The target is the plasmid stabilization system protein from Neorhizobium.

Target sequence: MKYSVILSLEARLDLADLFDYLSSKTGDDFARAYIRRIMDHCNGFSTFPKRGTLRNDIEPGLRLVGYRRKATIAFRVDENTVTIARILYGGKSLTGADDVEDDEF

Starting nanobody binder, numbered sequentially along the chain: EVQLVESGGGLVQPGGSLTLSCAASGFTFSNYLMAWYRQAPGKKRELVAGIGRGGFTLYMDSVKGRFTISRDNAKNSVYLQMNSLRAEDTAVYYCAALRRFGPRPVRYWGQGTLVTVSS

Backbone model:
């Protein structure tokens, strides 16, 4: 069975912000390639999408999966659709004070 | 104490314009992605427009070309210019600061400002 994979506006904004961050640290080419790879990974959720850790305590049906130990993809699986809710990049592996914000996560 | 204070809502005729403003305090505004959400009666709250720290903007399809989000980091403010308003744009509009980390999308909410578009 094949699901339609949809990025929420929040996830699209996450990717734009991640591009800006990576581009400032590593250059545009690396940032572009990284964004492409993350997008390809998300599109792979079209098959066997019920993976990762279920976090109903945060939101009903929310699932989390890691990406290359640097990012977390938050998503939900409905009957015909996988909705990517957020794409969250961990800042502790990069330098910069802006990456040291408190979160509940 | 964190505050997001919206203003600029009101009653307007179809085809009209409004500018919403959101003044932020109590956090490092420039470190946050900012957004406007709206909630119409009987509907779920939905993201209308978002703006990144570097100024990247994204819009829901139904408002593209009519709405413009902007931010002024020196004034800790985010704005929503709404043009060509339609009856379906009637909603309470909320300013929001989005988490950079963690799975929940919104860290701080404003109180909301009502926009009514009626003929």
């Amino acid at each position: 069975m094949k699901y339609s994979v949809i990025l929420s506006l929040e996830a699209r904004l996450d990717l734009a912000d991640l591009f800006d961050y990576l581009s400032s640290k590593t250059g545009d080419d690396f940032a572009r390639a990284y964004i492409r790879r993350i997008m390809d990974h998300c599109n792979g959720f079209s098959t066997f999408p019920k993976r990762g850790t279920l976090r109903n305590d945060i939101e009903p049906g929310l699932r989390l999966v890691g990406y290359r130990r640097k990012a977390t993809i938050a998503f939900r699986v409905d009957e015909n659709t996988v909705t990517i809710a957020r794409i969250l990049y961990g800042g502790k592996s990069l330098t910069g004070a802006d990456d040291v914000e408190d979160d509940e996560f | 104490e964190v505050q997001l204070v919206e203003s600029g809502g009101g009653l307007v005729q179809p085809g009209g314009s409004l500018t919403l403003s959101c003044a932020a305090s109590g956090f490092t505004f420039s470190n946050y992605l900012m957004a406007w959400y709206r909630q119409a009666p009987g509907k779920k709250r939905e993201l209308v427009a978002g703006i990144g720290r570097g100024g990247f903007t994204l819009y829901m399809d139904s408002v593209k070309g009519r709405f413009t989000i902007s931010r002024d980091n020196a004034k800790n403010s985010v704005y929503l210019q709404m043009n060509s308003l339609r009856a379906e744009d009637t909603a309470v509009y909320y300013c929001a600061a989005l988490r950079r980390f963690g799975p929940r999308p919104v860290r701080y909410w404003g109180q909301g400002t009502l926009v009514t578009v009626s003929s």

Every effect on binding described here, like every structure, is predicted by computation rather than measured.

The first variant makes the substitution L98I in the binder's CDR3, and it ranks about the same as the starting design. Leucine only grazes the target's L13, and isoleucine is just as loosely engaged with L13 and D17. The pose shifts, letting the binder's R53 reach target D20 and its R100 form a salt bridge with target E10, but these contacts bring no net predicted gain. The starting design stays in place.

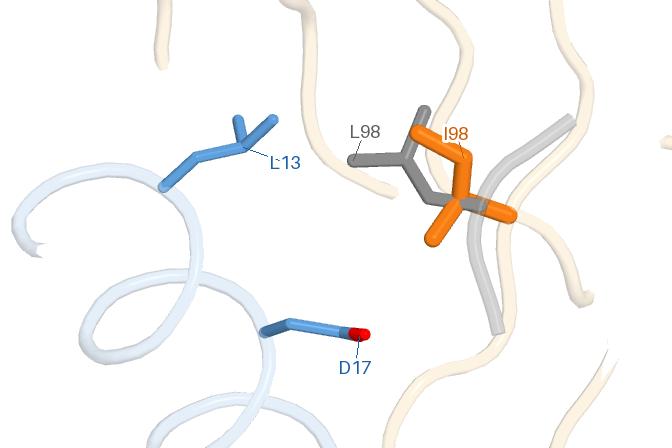
L98I near target L13 and D17, with the old binder laid onto the new pose, the old side chain gray, the new one orange and target residues blue. Each close-up shows one of several predicted models, with close polar atoms joined by dashes; some don't hold up in repeat predictions, and the text doesn't count them.

With L58Y in CDR2, predicted affinity decreases. The leucine rests against R12 and L13 on a target helix. The tyrosine variant yields no reliable pose, so its contacts cannot be read; the ring may simply be too bulky for this spot. L58 is kept.

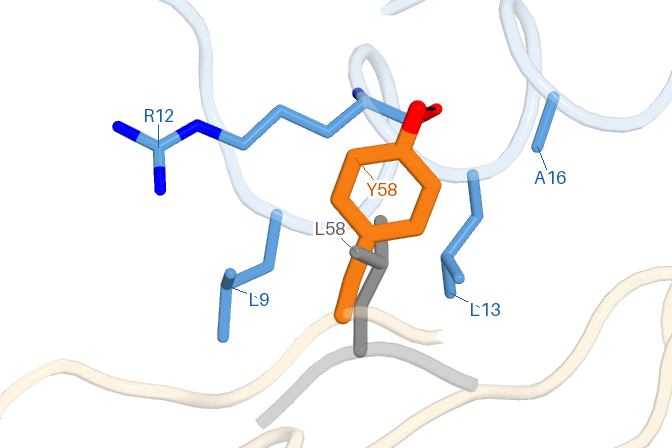
L58Y beside target L9, R12, L13 and A16.

G102S, in CDR3, is predicted to bind more tightly. Where glycine only skims the target's R86 and L88, serine makes a backbone hydrogen bond to R86. The binder also repositions, settling its P103 against target L64 and L88 and its P105 against target R86. Serine allows fewer backbone conformations than glycine, so it may hold the loop in a shape that suits the target's strands. This variant becomes the best design so far.

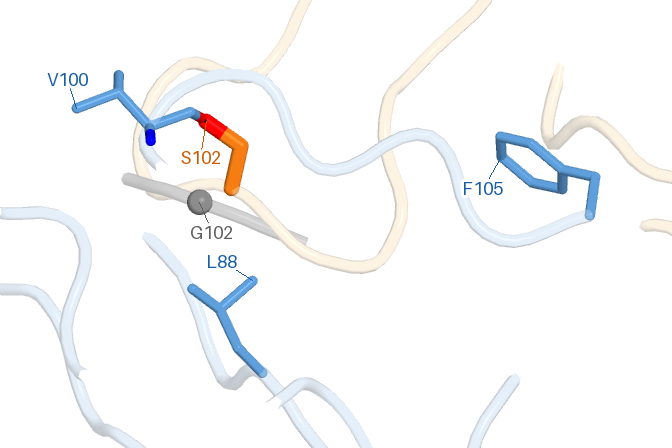
G102S with target L88, V100 and F105.

Combining Y32F in CDR1 with I51F in CDR2 gives a variant that ranks far worse. Binder position 32 has no stable contact with the target before or after, and position 51 stays at the fringe of target L13. The binder's P105 comes off target R86, which hardly explains so large a drop. A disturbance within the nanobody is possible, but neither substitution can be singled out, and both are dropped.

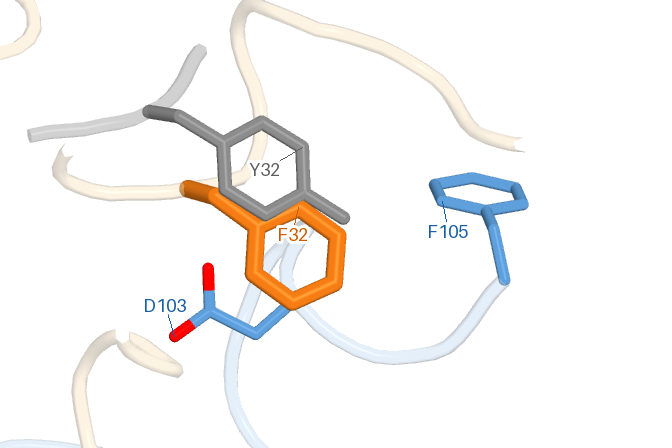
Y32F near target D103 and F105.

F101H and S102L, neighbours in CDR3, together decrease predicted affinity. The binder's F101 lies against target Y89, G90, G91 and D102, whereas histidine only brushes Y89 and G90. Leucine at 102 gives up the backbone hydrogen bond to target R86 for a faint contact with S93, and in the shifted pose the binder's P103 leaves target L64. Either substitution could be unseating the loop, and neither is retained.

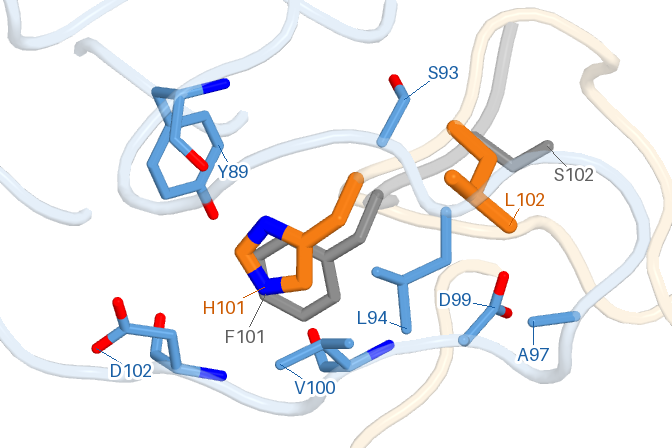
F101H and S102L among target residues including Y89, S93, L94 and D102.

The CDR1 pair Y32I and L33F is predicted to bind much more weakly. Locally, contact grows: I32 meets target F105, and F33 adds target A16 to leucine's partners, L13 and D17. But the pose moves, breaking the hydrogen bond from binder Y37 to target E10, the salt bridge from binder R53 to target D17 and the backbone hydrogen bond from binder R99 to target R86. The added packing apparently cannot pay for these polar losses, and the pair is discarded.

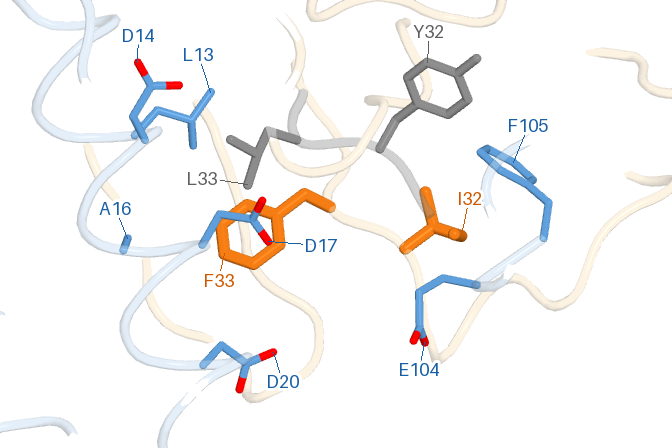
L33F and Y32I with target L13, A16, D17 and F105.

L58G removes the side chain at binder position 58, and the variant ranks worse. Leucine covers target L9, R12 and L13, while glycine scarcely reaches L9 and L13. The binder also loses the Y37 hydrogen bond to target E10 and the P105 contact with target R86. Taken with L58Y, this suggests that the site suits a medium-sized aliphatic side chain. The G102S variant remains the best design so far.

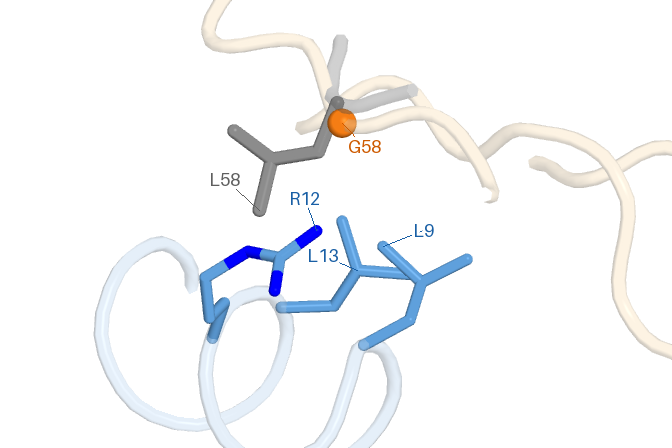
L58G opposite target L9, R12 and L13.

Predicted affinity increases with F56H in CDR2. Phenylalanine leans on target A16; histidine keeps that contact and also touches and hydrogen bonds to target D20. A ring that can donate a hydrogen bond plausibly suits this acidic stretch of helix better than a purely nonpolar one. Elsewhere, the binder's R53 engages target D17 more closely, and its N31 hydrogen bonds to target D103. F56H is carried forward alongside G102S.

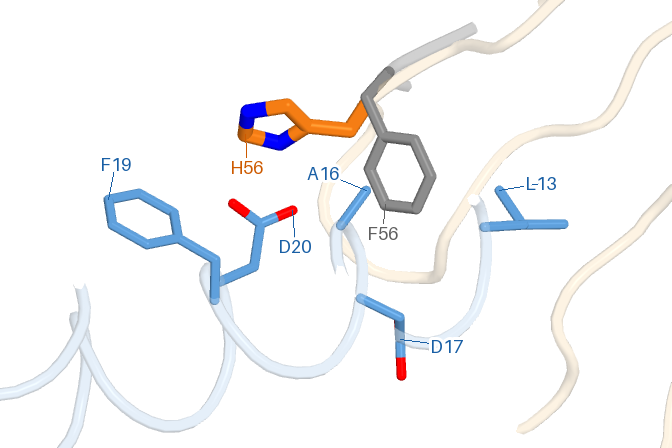
F56H beside target A16, D17, F19 and D20.

The next variant carries L33R in CDR1 and ranks far worse. Arginine forms a salt bridge with target D14 and still lies against D17, but it gives up leucine's hydrophobic contact with L13 and brings a positive charge close to target R86. The binder's R53 also loosens on D17, and its N31 loses target D103. The new salt bridge seems too small a return for these costs, so L33 stays.

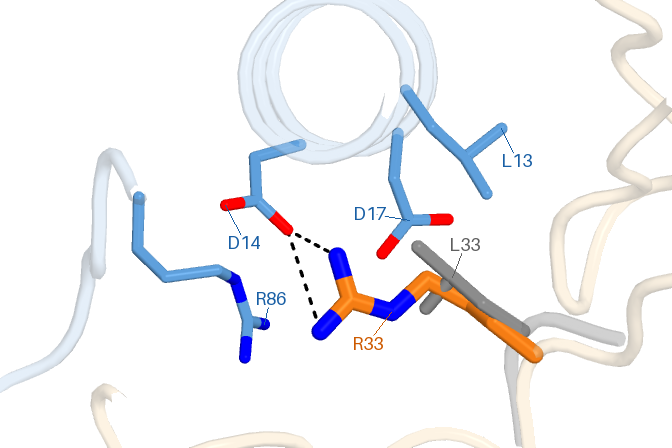
L33R among target L13, D14, D17 and R86.

When Y32K in CDR1 is paired with R104F in CDR3, predicted affinity decreases sharply. Lysine replaces tyrosine's glancing contacts with target D102 and D103 by a salt bridge to E101. Phenylalanine at 104 still sits on target I58 but cannot make arginine's hydrogen bond to that residue's backbone. Contacts made by the binder's N31, R53 and F101 are lost too. The missing backbone bond may contribute, though the two substitutions cannot be separated here. Neither is kept.

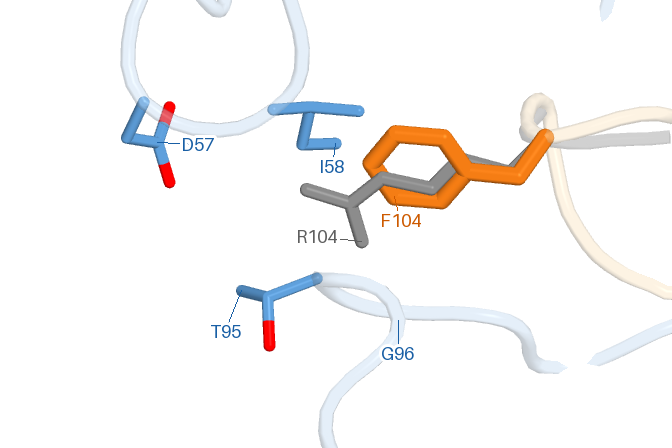
R104F near target D57, I58, T95 and G96.

R100L in CDR3 leaves predicted affinity essentially unchanged. Arginine makes only light contact with target D17, R86 and L88, and leucine does the same with R86, L88 and D102. The binder's N31 and F101 lose contacts with the target's acidic tail, at no evident net cost. This side chain appears to bear little of the load, and the best design so far keeps R100.

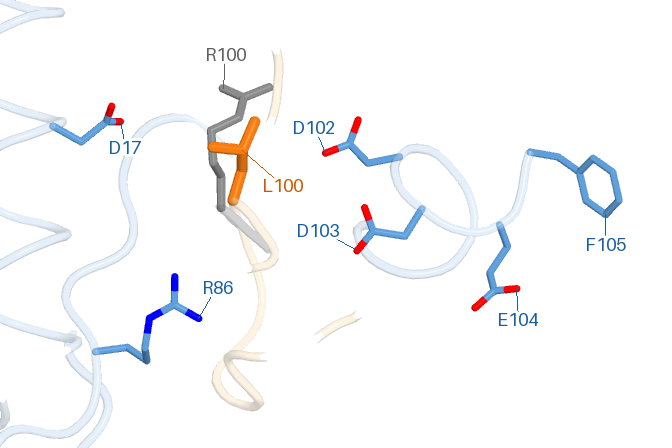
R100L with target D17, R86, D102 and D103.

A variant joining L33R to F101Y is predicted to bind far more weakly. R33 now forms salt bridges with target D14 and D17, yet again leaves L13 and approaches R86, while the binder's R53 loses part of its hold on D17. Tyrosine at 101 trades firm contact with target G90, G91 and E101 for scattered, faint ones. Since L33R alone causes a large drop, it could account for this one. Both substitutions are set aside.

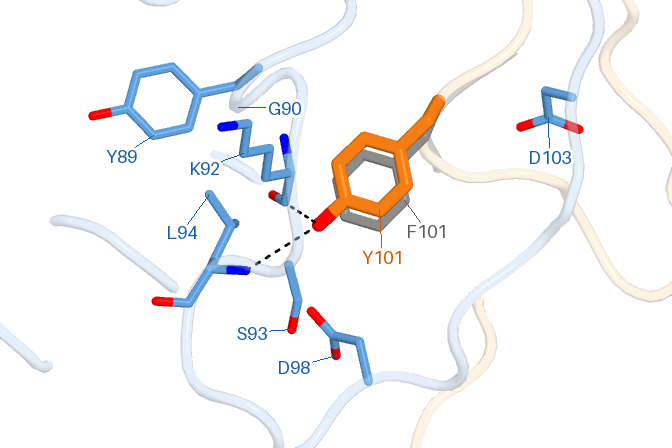
F101Y near target Y89, G90, S93 and L94.

G52A in CDR2 together with L98I in CDR3 ranks better. Glycine hardly reaches target L13 and D17, whereas alanine sits against D17, its methyl group perhaps filling a small gap. I98 remains peripheral, grazing target L13 and R86, and the binder's P103 loses a contact with target L62. The earlier neutral result for L98I points toward alanine as the source of the gain, but that was on a different background, and G52A is not tested alone. Both join the best design so far.

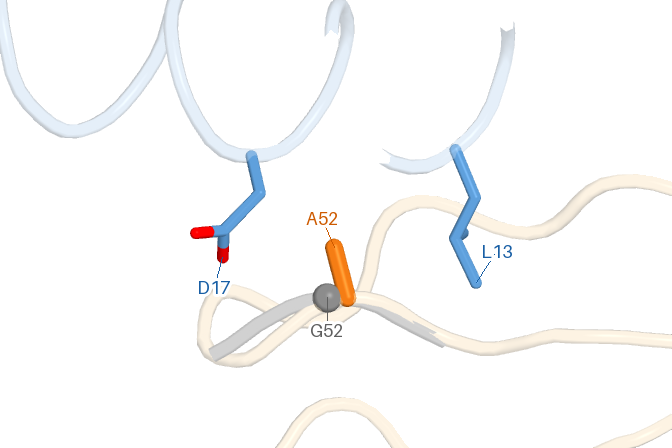
G52A facing target L13 and D17.

On its own, F101Y ranks level with that design. Tyrosine keeps the contact with target G90 and meets D102 in place of G91 and E101. Either aromatic ring seems acceptable on this loop, which supports reading L33R as the main liability in the earlier pair. F101 is retained.

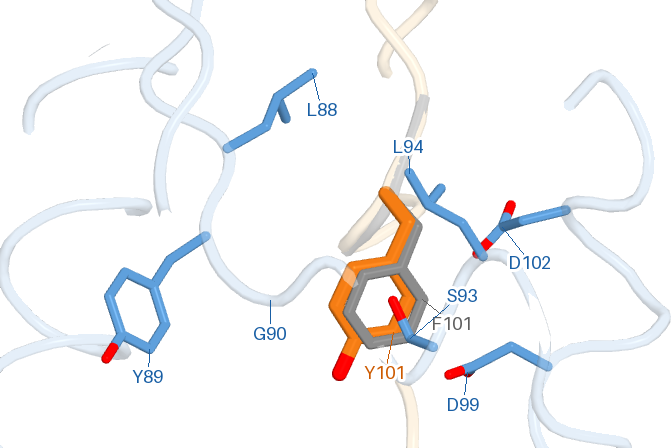
F101Y beside target L88, Y89, G90 and D102.

With I98R in CDR3, the binder is predicted to bind more weakly. Arginine makes much more contact than isoleucine: salt bridges to target E10 and D14, a hydrogen bond to the E10 backbone, and packing against L13. However, it also sits near the positive charge of target R86. Meanwhile the binder's R53 loosens on target D17, and its R104 loses the hydrogen bond to the backbone of target I58. Repulsion and these losses probably outweigh the gains, and I98 stays.

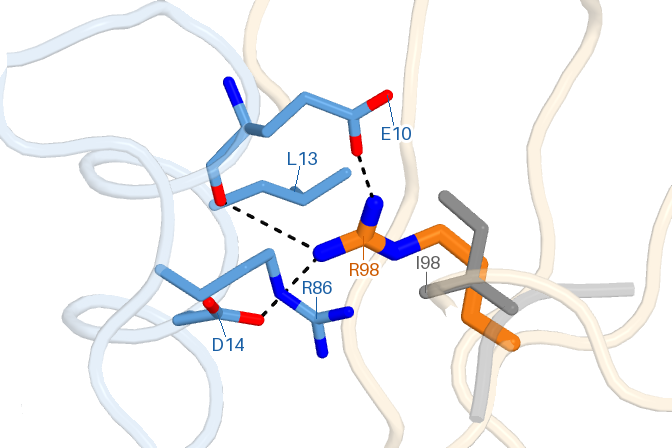
I98R among target E10, L13, D14 and R86.

The CDR3 substitutions I98Y and F101S bring a large decrease in predicted affinity. Tyrosine presses against target E10 and R86, where isoleucine makes little contact. Serine keeps target G90 and hydrogen bonds to E101, but no longer covers G91. The binder's R99 and R100 gain polar contacts, while its R104 loses the bond to target I58 and its P105 leaves target E10. Crowding at 98 or the missing ring at 101 could be responsible, and neither substitution is carried forward.

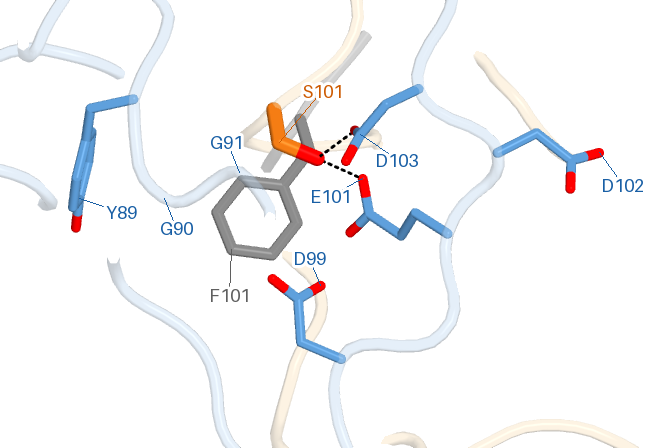
F101S with target Y89, G90, G91 and E101.

Y59I in CDR2 makes no appreciable difference to predicted affinity. Tyrosine just reaches target L9, and isoleucine has no lasting contact at all. The binder's H56 moves from target A16 to D20, and its P103 regains target L62. Position 59 appears to lie outside the working interface, and the best design so far is unchanged.

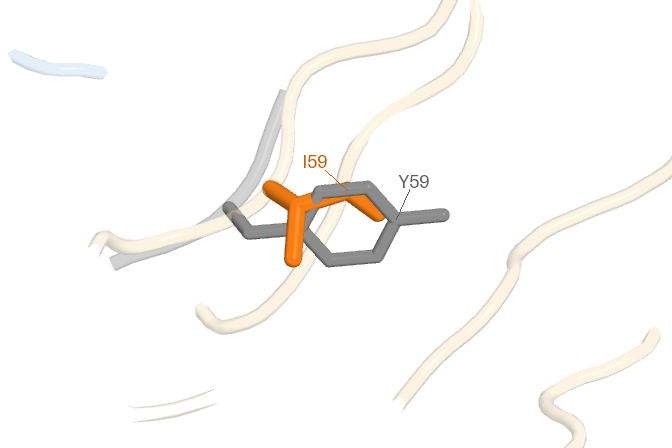
Y59I, with no target residue close enough to be drawn.

The CDR3 variant P103F ranks worse. Proline nestles against target I58, L64 and L88. Phenylalanine keeps L64 and L88 and extends to T72, A74 and L94, but it leaves I58, and the binder's R104 no longer rests there either. Proline's rigidity may position this part of the loop in a way that extra hydrophobic surface cannot replace, so the wider contact need not help. P103 is kept.

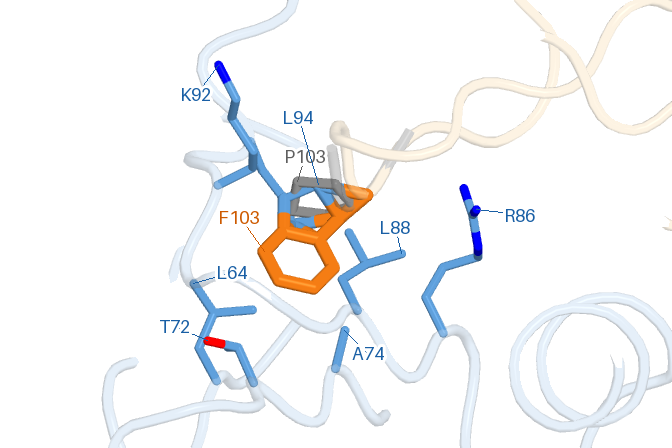
P103F among target L64, T72, A74, L88 and L94.

With L33E in CDR1, predicted affinity decreases steeply. Glutamate lies against target L13 and D17 as leucine does, but places its negative charge beside D14 and D17. Repulsion and the cost of burying a charge are the likely reasons, and a new salt bridge from binder R107 to target D103 does not compensate. L33 is retained.

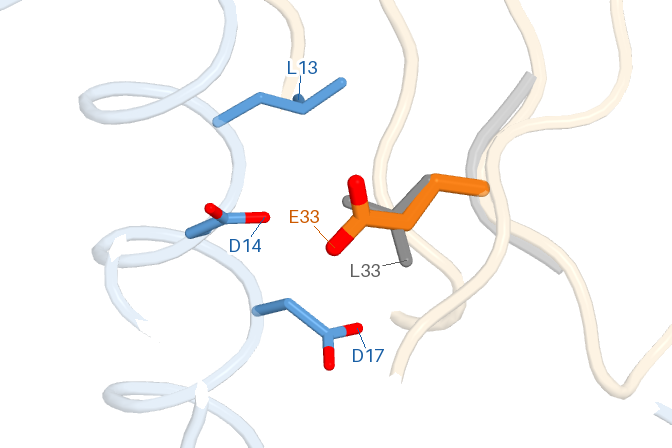
L33E next to target L13, D14 and D17.

The best design overall carries G52A, F56H, L98I and G102S. It ranks far better than the starting design, and its interface is predicted with confidence.

Final sequence: EVQLVESGGGLVQPGGSLTLSCAASGFTFSNYLMAWYRQAPGKKRELVAGIARGGHTLYMDSVKGRFTISRDNAKNSVYLQMNSLRAEDTAVYYCAAIRRFSPRPVRYWGQGTLVTVSS

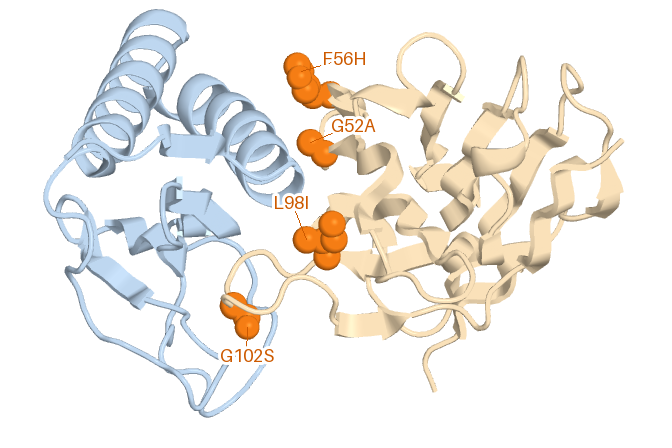
The whole final complex, with the target pale blue, the binder pale orange and the side chains that differ from the start shown as orange spheres.

The predictions favor a binder that holds two surfaces of this target. The first is the helical face from L9 to D20, where hydrophobic and acidic residues lie side by side. Leucines at binder positions 33 and 58 cover target L13, while framework L47 rests on target L9 and E10 and framework Y37 hydrogen bonds to E10. Target D17 is met by the binder's R53 through a salt bridge and by a small alanine at 52. At binder position 56, histidine is favored over phenylalanine; it lies against target A16, although its hydrogen bond to D20 does not persist in the final model.

The second surface is the strand and loop region around target I58, L64 and R86 to G91, held by CDR3. Here the predictions favor phenylalanine or tyrosine at 101, serine at 102 and proline at 103, with R99 and S102 making backbone hydrogen bonds to target R86 and R104 bonding to the backbone of target I58. Binder position 98 accepts leucine or isoleucine, and positions 59 and 100 tolerate the aliphatic replacements tried.

The predictions disfavor either charge at binder position 33 and arginine at 98, probably because acidic target residues and R86 sit so close together there. They also disfavor tyrosine or glycine at 58 and phenylalanine at 103. Every variant altering the binder's Y32 ranks far worse, though always with a second substitution, so its role remains open. Added contacts, even salt bridges, are no guarantee of higher predicted affinity when they come at the expense of existing ones with target D17, I58 or R86.